Designing a nanobody against a DM13 domain-containing protein

The target is a DM13 domain-containing protein from Rhabditida, an order of nematodes, and the sequence may cover just one of its domains. The site spans strands and loops, mixing charged side chains with nonpolar ones. All structures and outcomes here are expectations from a structure prediction model, not measurements, and real binding may differ.

Target sequence: MGIQKYLTAIPLNSTLAPQPFCCITNPGSPWRGVIGKHYEAATEPIEVLDAKTILLPGFRFKGTQPPDGWIYTGKGAINQNTGKKAMVLGRDEPGHHCALHEDYDGSKDLVARLADDQTIYDIDFISIFCYQYDVNFGHISFQLDPENNPVPAFIPPVSSRPLPKIQPGPHC

Starting nanobody sequence: QVQLVESGGGLVQAEGSLRLSCLVSGDLLSTNHVGWYRQAPGKQREFVARINPRDTIFYADSVRGRFTISKDNSKKTLYLQMGSLQPEDTAVYYCRLIGIDGYWGQGTQVTVSS

Predicted complex (target, then binder):
């Protein structure tokens, strides 16, 4: 009896697979993610699926009202110079990346892909951001590092087959 | 084809208990974020509880300590055990798959009488 209990291997070896990180939460409301002040910007707790991919559950944003809105990720102060616009999977494509001009009422979840020069370890904010006027509609701050918060590596899509445009893109 | 079928709603007196079930088609329960939401008359749909594939659980403050979310992957069923029910818990309760292709069930009515 107790020999396995006292001899259980410490999980320090490199064979442990990294798992999605759950969750980036609002410090004052751990069942929430972004709690914004403008245009009803909000999410539930955010999960990091891999080094370049985040899940934004219960996404809310009145995107038809401001001039533009973006899922915006970066480091430090939140302004036009400190971040990049993330793409929304199933909506945006390389070469067709548009502002969020539609209303989101929390009934949908977004999956965002960080820009090519970013990983989750290069950023400390996720913002719903008006790039045109340099306005932060709401954000969440965090800091992950590869030693304490390893996540699955991002594996780029297979490039052996071009993706046809099978749906009309959003008008932008 | 995704199907979510809620059951277990009904009429219950205050301080009573109910257990909601949601049958989830295929292997979707074990591989997806799933949760319970509710909508009271005249209000927006609101978050109640969520469980992810790694069994991390979140509750709204209004239900923490009274409700318990759980799942049984072998029965393909998501559960919500509701205790200490109050009239304010009266709503249509929805099961949801969370993600890029998220889906909602049709809902089950819970009515708590005083």
């Amino acid at each position: 009896m107790g020999i396995q209990k006292y001899l259980t291997a410490i999980p320090l070896n490199s064979t442990l697979a990294p798992q999605p990180f759950c969750c980036i939460t609002n410090p004052g409301s751990p069942w929430r993610g972004v709690i914004g002040k403008h245009y009803e910007a909000a999410t539930e707790p955010i999960e990091v699926l891999d080094a370049k991919t985040i899940l934004l559950p219960g996404f809310r944003f009145k995107g038809t009202q401001p001039p533009d809105g973006w899922i915006y990720t970066g480091k430090g102060a939140i302004n036009q110079n400190t971040g990049k616009k993330a793409m929304v999977l199933g909506r945006d494509e390389p070469g067709h990346h548009c502002a969020l001009h539609e209303d989101y009422d929390g009934s949908k979840d977004l999956v965002a892909r960080l820009a090519d020069d970013q990983t989750i370890y290069d950023i400390d904010f996720i913002s719903i951001f008006c790039y045109q006027y340099d306005v932060n509609f709401g954000h969440i701050s965090f800091q992950l590092d590869p030693e304490n918060n390893p996540v699955p590596a991002f594996i780029p899509p297979v490039s052996s087959r071009p993706l046809p445009k099978i749906q009309p893109g959003p008008h932008c | 084809q995704v199907q979510l079928v809620e059951s277990g709603g009904g009429l219950v007196q205050a301080e009573g208990s109910l257990r909601l079930s949601c049958l989830v088609s295929g292997d979707l329960l074990s591989t997806n974020h799933v949760g319970w939401y509710r909508q009271a008359p005249g209000k927006q749909r609101e978050f109640v509880a969520r469980i992810n594939p790694r069994d991390t659980i979140f509750y709204a403050d209004s239900v923490r300590g009274r409700f318990t979310i759980s799942k049984d992957n072998s029965k393909k069923t998501l559960y919500l055990q509701m205790g200490s029910l109050q009239p304010e818990d009266t709503a249509v309760y929805y099961c949801r798959l969370i993600g890029i292709d998220g889906y909602w069930g049709q809902g089950t009515q819970v009515t708590v009488s005083s």

Residues are numbered sequentially along each chain, not by an antibody scheme. Every mutation is in the nanobody, and each variant is compared with the parent sequence, the best design up to that point.

Problem: What happens when R54K in CDR2 is combined with I100V in CDR3?

Solution: The pair is predicted to be highly damaging. In the parent, R54 rests against target Q19 and I100 against target V111, but the variant cannot be placed reliably. Both mutations keep the character of the side chain while shortening it, and their effects cannot be separated.

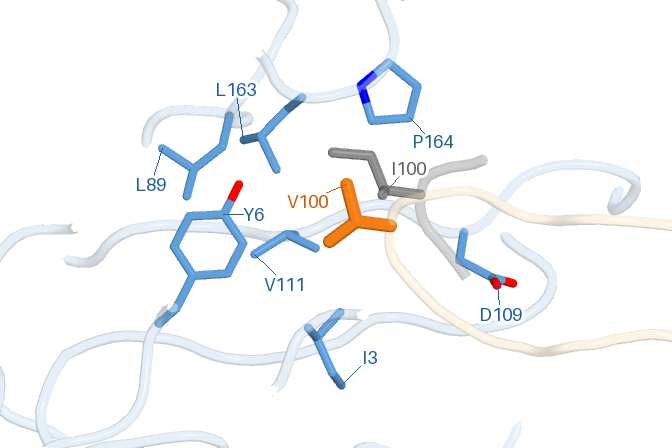
I100V near target I3, Y6 and V111, with the old side chain gray, the new one orange and target residues blue. Only one of the repeated predictions is pictured each time, with dashes for its possible hydrogen bonds; the description keeps to bonds found in a majority of the models.

Problem: How does R50W in CDR2 affect the design?

Solution: This variant is predicted to bind far worse. R50 forms a salt bridge with target E44 and a hydrogen bond to the backbone of target P45. With tryptophan, no dependable complex emerges, probably because a bulky neutral ring cannot stand in for a flexible positive group beside an acidic surface.

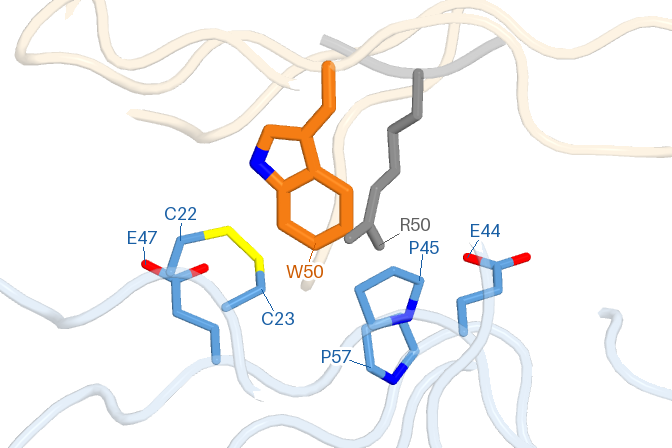
R50W with target E44, P45 and E47.

Problem: What does L97M do in CDR3?

Solution: It is predicted to be tolerated, with essentially no change. L97 only grazes target D109, and methionine makes no lasting contact, so this exchange of nonpolar side chains appears to put little at stake. The parent is kept.

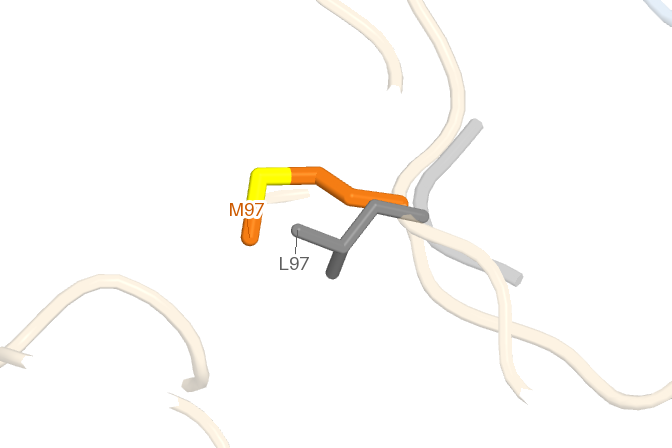
L97M, with no target residue near enough to show.

Problem: How does the nanobody respond to R54Q?

Solution: The variant is predicted to bind about as well as the parent, which stays in place. Where arginine lies against target Q19, glutamine just brushes target Q19, P20 and E47. A positive charge therefore seems unnecessary here.

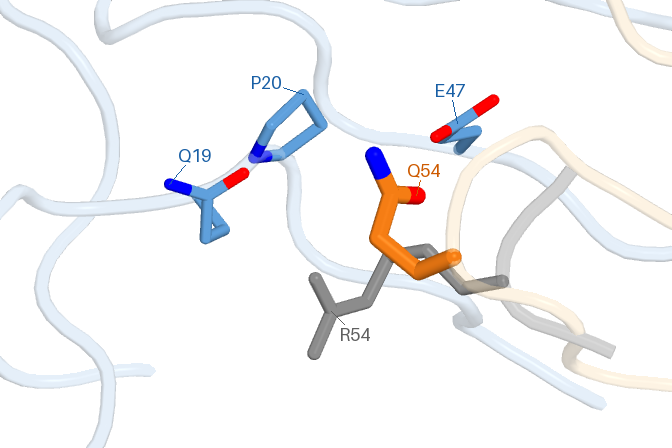
R54Q with target Q19, P20 and E47.

Problem: What is the effect of R50Y?

Solution: It is predicted to be severely damaging. The arginine's bonds to target E44 and P45 give way to an uncertain binding position. Tyrosine can donate a hydrogen bond but cannot form a salt bridge, which again suggests that charge matters at position 50.

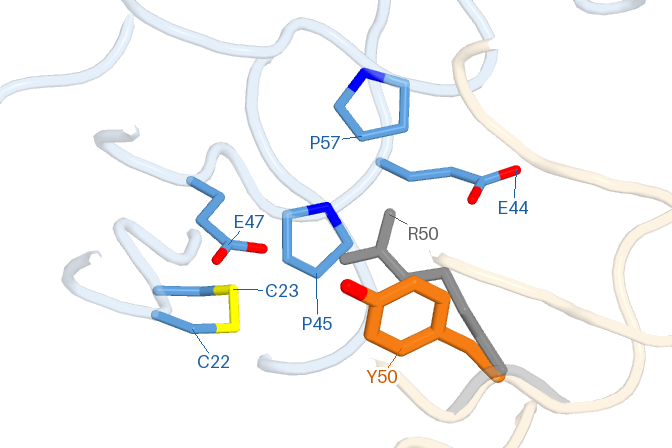
R50Y overlaid on the parent's pose, with target E44, P45 and E47.

Problem: What follows from R54I?

Solution: The nanobody is predicted to bind much worse. R54 contacts target Q19, whereas the isoleucine variant finds no convincing placement. Since glutamine is tolerated, lost charge is an unlikely explanation; a branched, nonpolar side chain may simply suit this polar neighbor poorly.

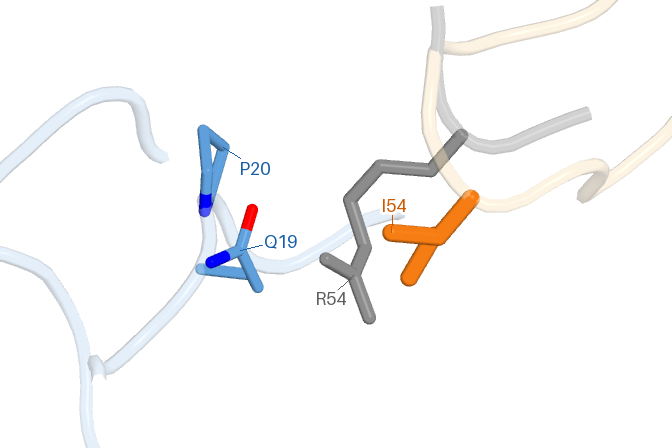
R54I beside target Q19 and P20.

Problem: How do R50Y and R54F fare together?

Solution: The combination is predicted to be very damaging. It replaces the arginines that meet target E44, P45 and Q19 with aromatic rings, and no trustworthy complex results. R50Y does comparable harm alone, so little can be concluded about F54.

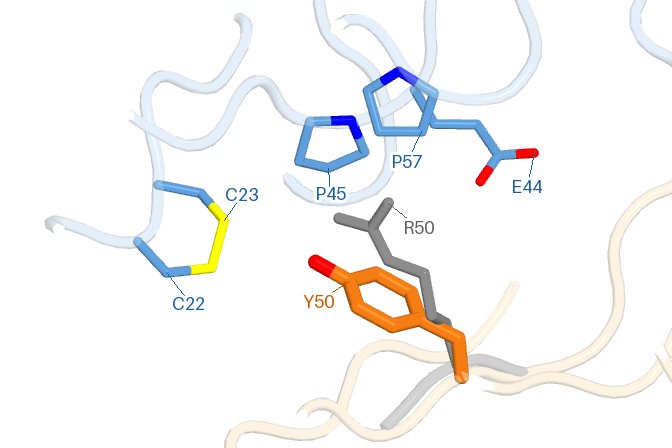
R50Y from the R50Y and R54F variant, overlaid on the parent's pose near target E44 and P45.

Problem: And R50Y with I98N in CDR3?

Solution: This pair is predicted to bind far worse. Along with the arginine that bonds to target E44 and P45, it removes the isoleucine lying against target P57, and the binding arrangement is unresolved. Asparagine evidently does not offset R50Y, but its own effect is unknown.

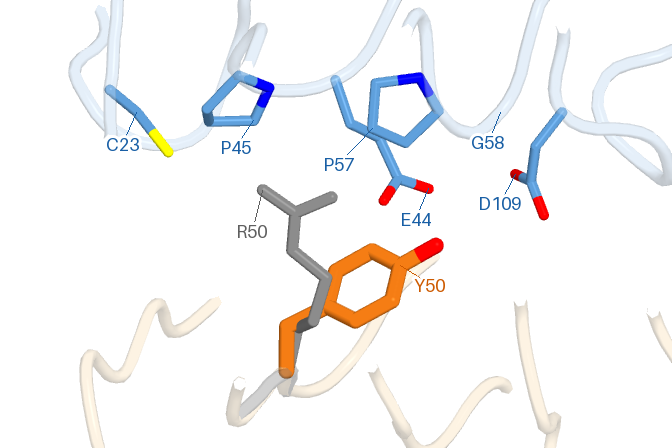
R50Y from the R50Y and I98N variant, overlaid on the parent's pose near target E44, P45 and P57.

Problem: What comes of T56L in CDR2 with R96H in CDR3?

Solution: The variant is predicted to bind worse. T56 has no persistent contact in the parent, while R96 hydrogen bonds to the backbone of target S107 and forms a salt bridge with target D109. The variant cannot be positioned with confidence. Shorter, mostly uncharged histidine is the likelier cause, though the mutations are not tested apart.

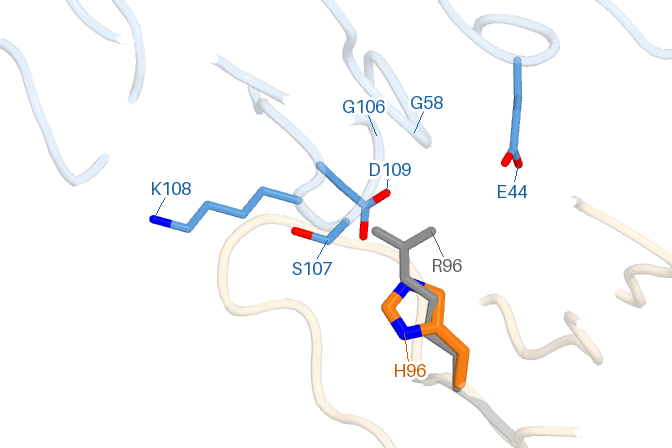
R96H overlaid on the parent's pose, with target S107, K108 and D109.

Problem: What does G99T mean for CDR3?

Solution: It is predicted to be strongly damaging. G99 hydrogen bonds to target D109 through its backbone, and with threonine the complex is no longer well defined. Glycine permits close approach and backbone angles that other residues disfavor, and either could matter here.

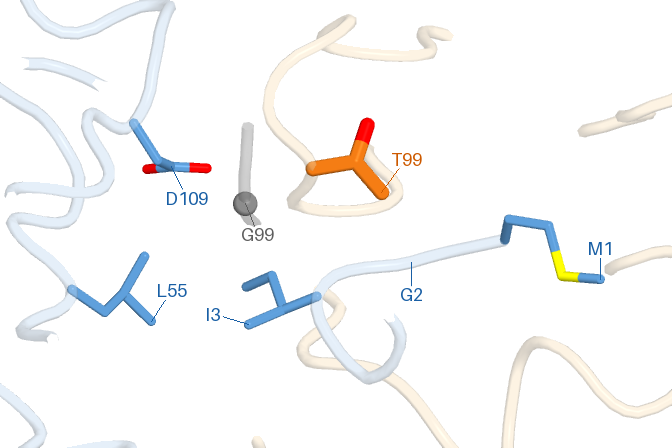
G99T with target I3, L55 and D109.

Problem: How does G99Y compare with the parent?

Solution: It is predicted to bind far worse. The glycine's backbone link to target D109 again gives way to an unreliable placement. Similar results for a small side chain and a large one suggest that this position has little room for any.

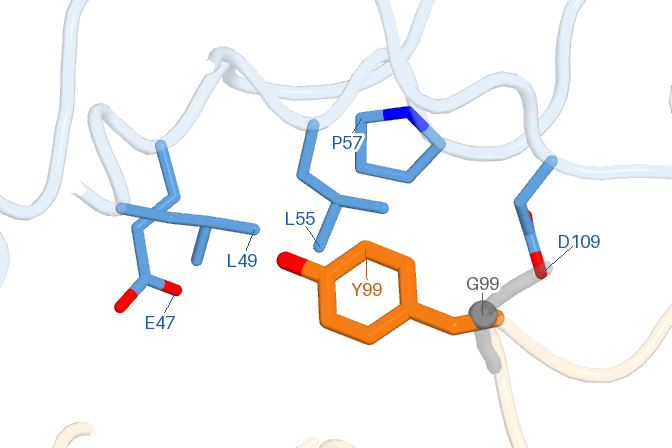
G99Y overlaid on the parent's pose, with target L55, P57 and D109.

Problem: What results from F58L in CDR2 with I100P in CDR3?

Solution: The pair is predicted to be highly advantageous and becomes the parent sequence. F58 lies across target C22, C23, T25 and P45, while the smaller leucine keeps to P45. Isoleucine at 100 meets target V111, and proline extends this to target I3, Y6 and I166, a nonpolar patch suited to its ring.

The nanobody also shifts: its V2 reaches target M1, H33 reaches target I3, and N52 hydrogen bonds to target E47, while F47 leaves target W31. This variant alone cannot divide the credit between the mutations.

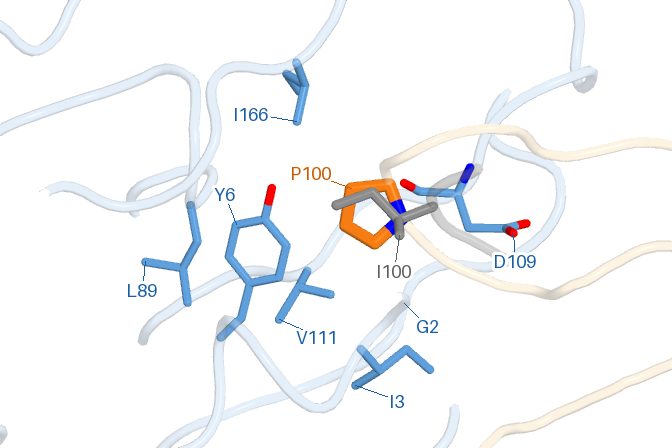
I100P among target I3, Y6, V111 and I166.

Problem: What does V34F in CDR1 do?

Solution: This variant is predicted to bind much better, and it is the new parent. Neither side chain has a steady target contact. Elsewhere, nanobody Q44 gains a hydrogen bond and close contact with target R60, and L97 meets target G2. R54 leaves target N13, and G99 loses a backbone-to-backbone bond with target D109. The larger ring may reshape the nanobody from within, but the contacts do not establish why it helps.

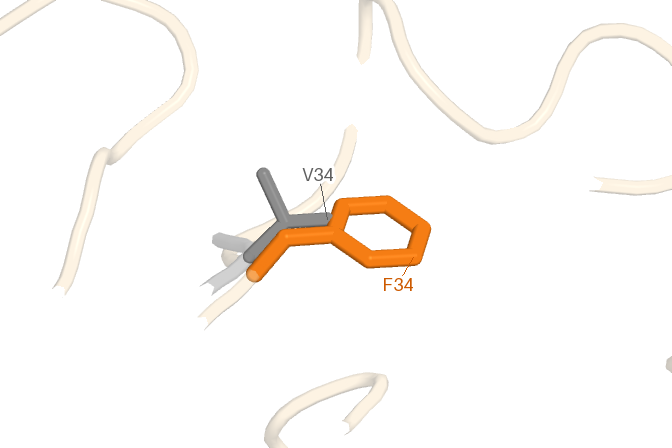
V34F, with no target residue within range to draw.

Problem: What happens with L58F, which restores the original residue?

Solution: The reversal is predicted to be very damaging. Leucine now touches target C22, C23 and P45; phenylalanine touches these and T25 as well, so the contacts alone do not explain the loss. The rigid ring may fit the shifted interface less comfortably. This isolates leucine as the preferred residue of the two in the current parent.

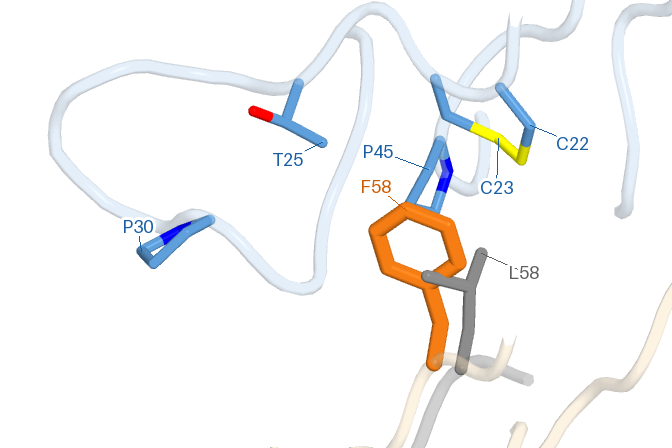
L58F with target C22, C23, T25 and P45.

Problem: How does G99K affect this parent?

Solution: It is predicted to bind far worse. G99 still has a backbone hydrogen bond to target D109, and the lysine variant has no dependable placement. A positive charge might seem suited to the aspartate, but the result matches threonine and tyrosine, pointing to a need for glycine itself.

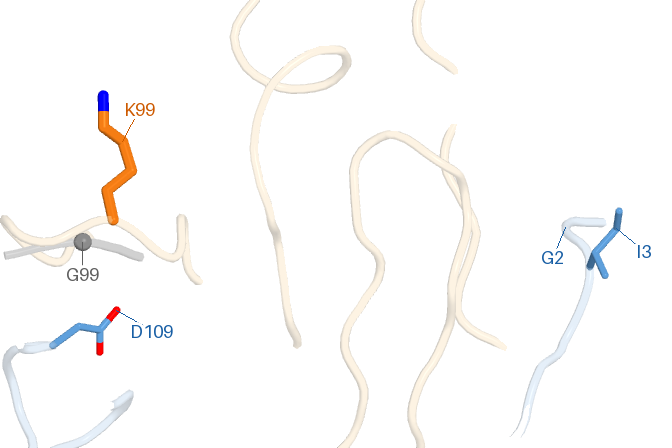
G99K near target G2, I3 and D109.

Problem: What is the effect of H33R in CDR1?

Solution: The mutation is predicted to be advantageous and is carried into the parent sequence. Histidine touches target I3 and E47 and hydrogen bonds to the latter. Arginine gives up I3 but lies against E47 and forms a salt bridge with it, plausibly a better match for the acid.

Nanobody R50 also moves its salt bridge from target E44 to E47, releasing the backbone of target P45. Nanobody F47 regains target W31, and L28 loses target M1.

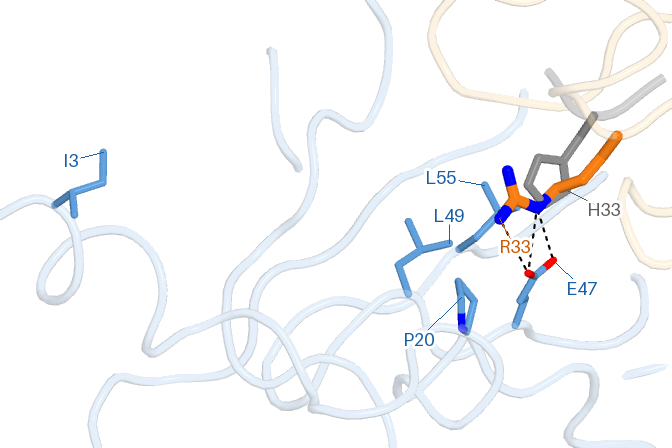
H33R with target I3, E47, L49 and L55.

Problem: What does R96N do?

Solution: It is predicted to be severely damaging. R96 ties together the backbone of target S107 and the charge of target D109, and with asparagine no reliable complex forms in the model. Asparagine probably lacks the reach and charge needed, consistent with the earlier variant containing R96H.

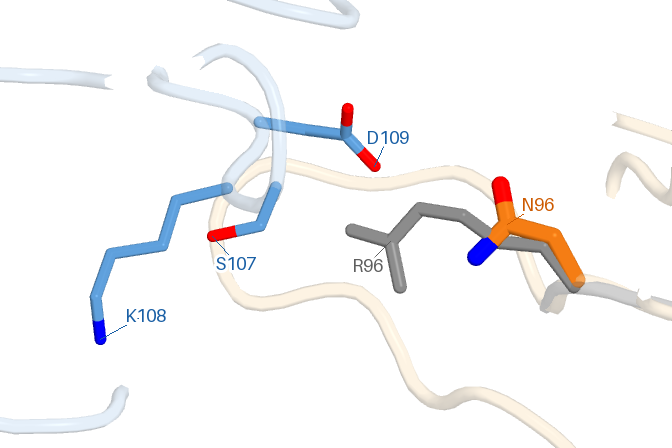
R96N overlaid on the parent's pose, with target S107, K108 and D109.

Problem: How do N52V and L58M in CDR2 fare together?

Solution: The variant is predicted to bind worse, so the parent stands. Valine trades the asparagine's hydrogen bond to target E47 for contact with target C22. Methionine keeps the leucine's contact with target P45 and adds C23. Nanobody R50 recovers its bond to the P45 backbone but loses its salt bridge with E47. Thinner bonding around E47 may explain the decline, though neither mutation is isolated.

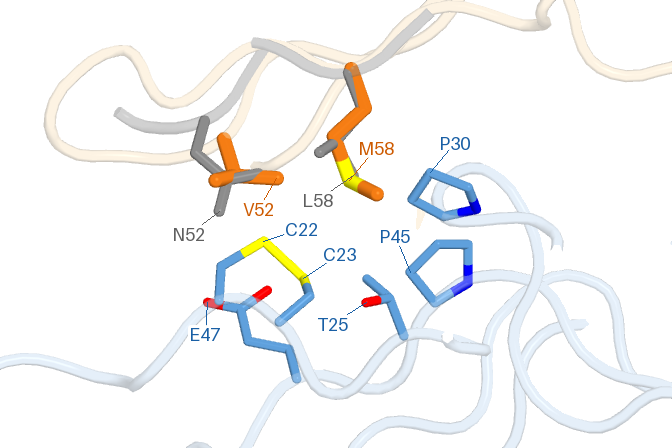
N52V and L58M with target C22, C23, P45 and E47.

The best design overall carries H33R, V34F, F58L and I100P. It is predicted to bind far better than the starting nanobody, with a confidently modelled interface.

Final nanobody sequence: QVQLVESGGGLVQAEGSLRLSCLVSGDLLSTNRFGWYRQAPGKQREFVARINPRDTILYADSVRGRFTISKDNSKKTLYLQMGSLQPEDTAVYYCRLIGPDGYWGQGTQVTVSS

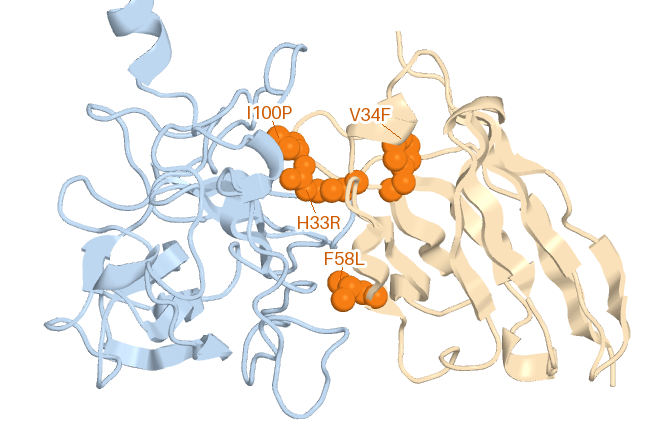
The final complex, with the target pale blue, the nanobody pale orange and the changed side chains as orange spheres.

The predictions favor positive and polar partners for this target's acidic residues. Nanobody R33, R50 and N52 gather around target E47, and nanobody R96 holds target S107 and D109, helped by the backbone of G99. The framework contributes too, with Y37 bonding to target E44, Q44 and R45 to target R60, and W104 to target S107, while F47 lies against target W31, though none of these nanobody residues is varied.

For nonpolar contacts, the predictions favor leucine at 58 against target P45. Proline at 100 sits against target V111, although its benefit is never isolated. Phenylalanine is favored at 34 without any steady target contact, and position 54 accepts arginine or glutamine. The predictions argue against aromatic rings at 50, shorter neutral residues at 96, replacing glycine at 99, isoleucine at 54 and a return to phenylalanine at 58.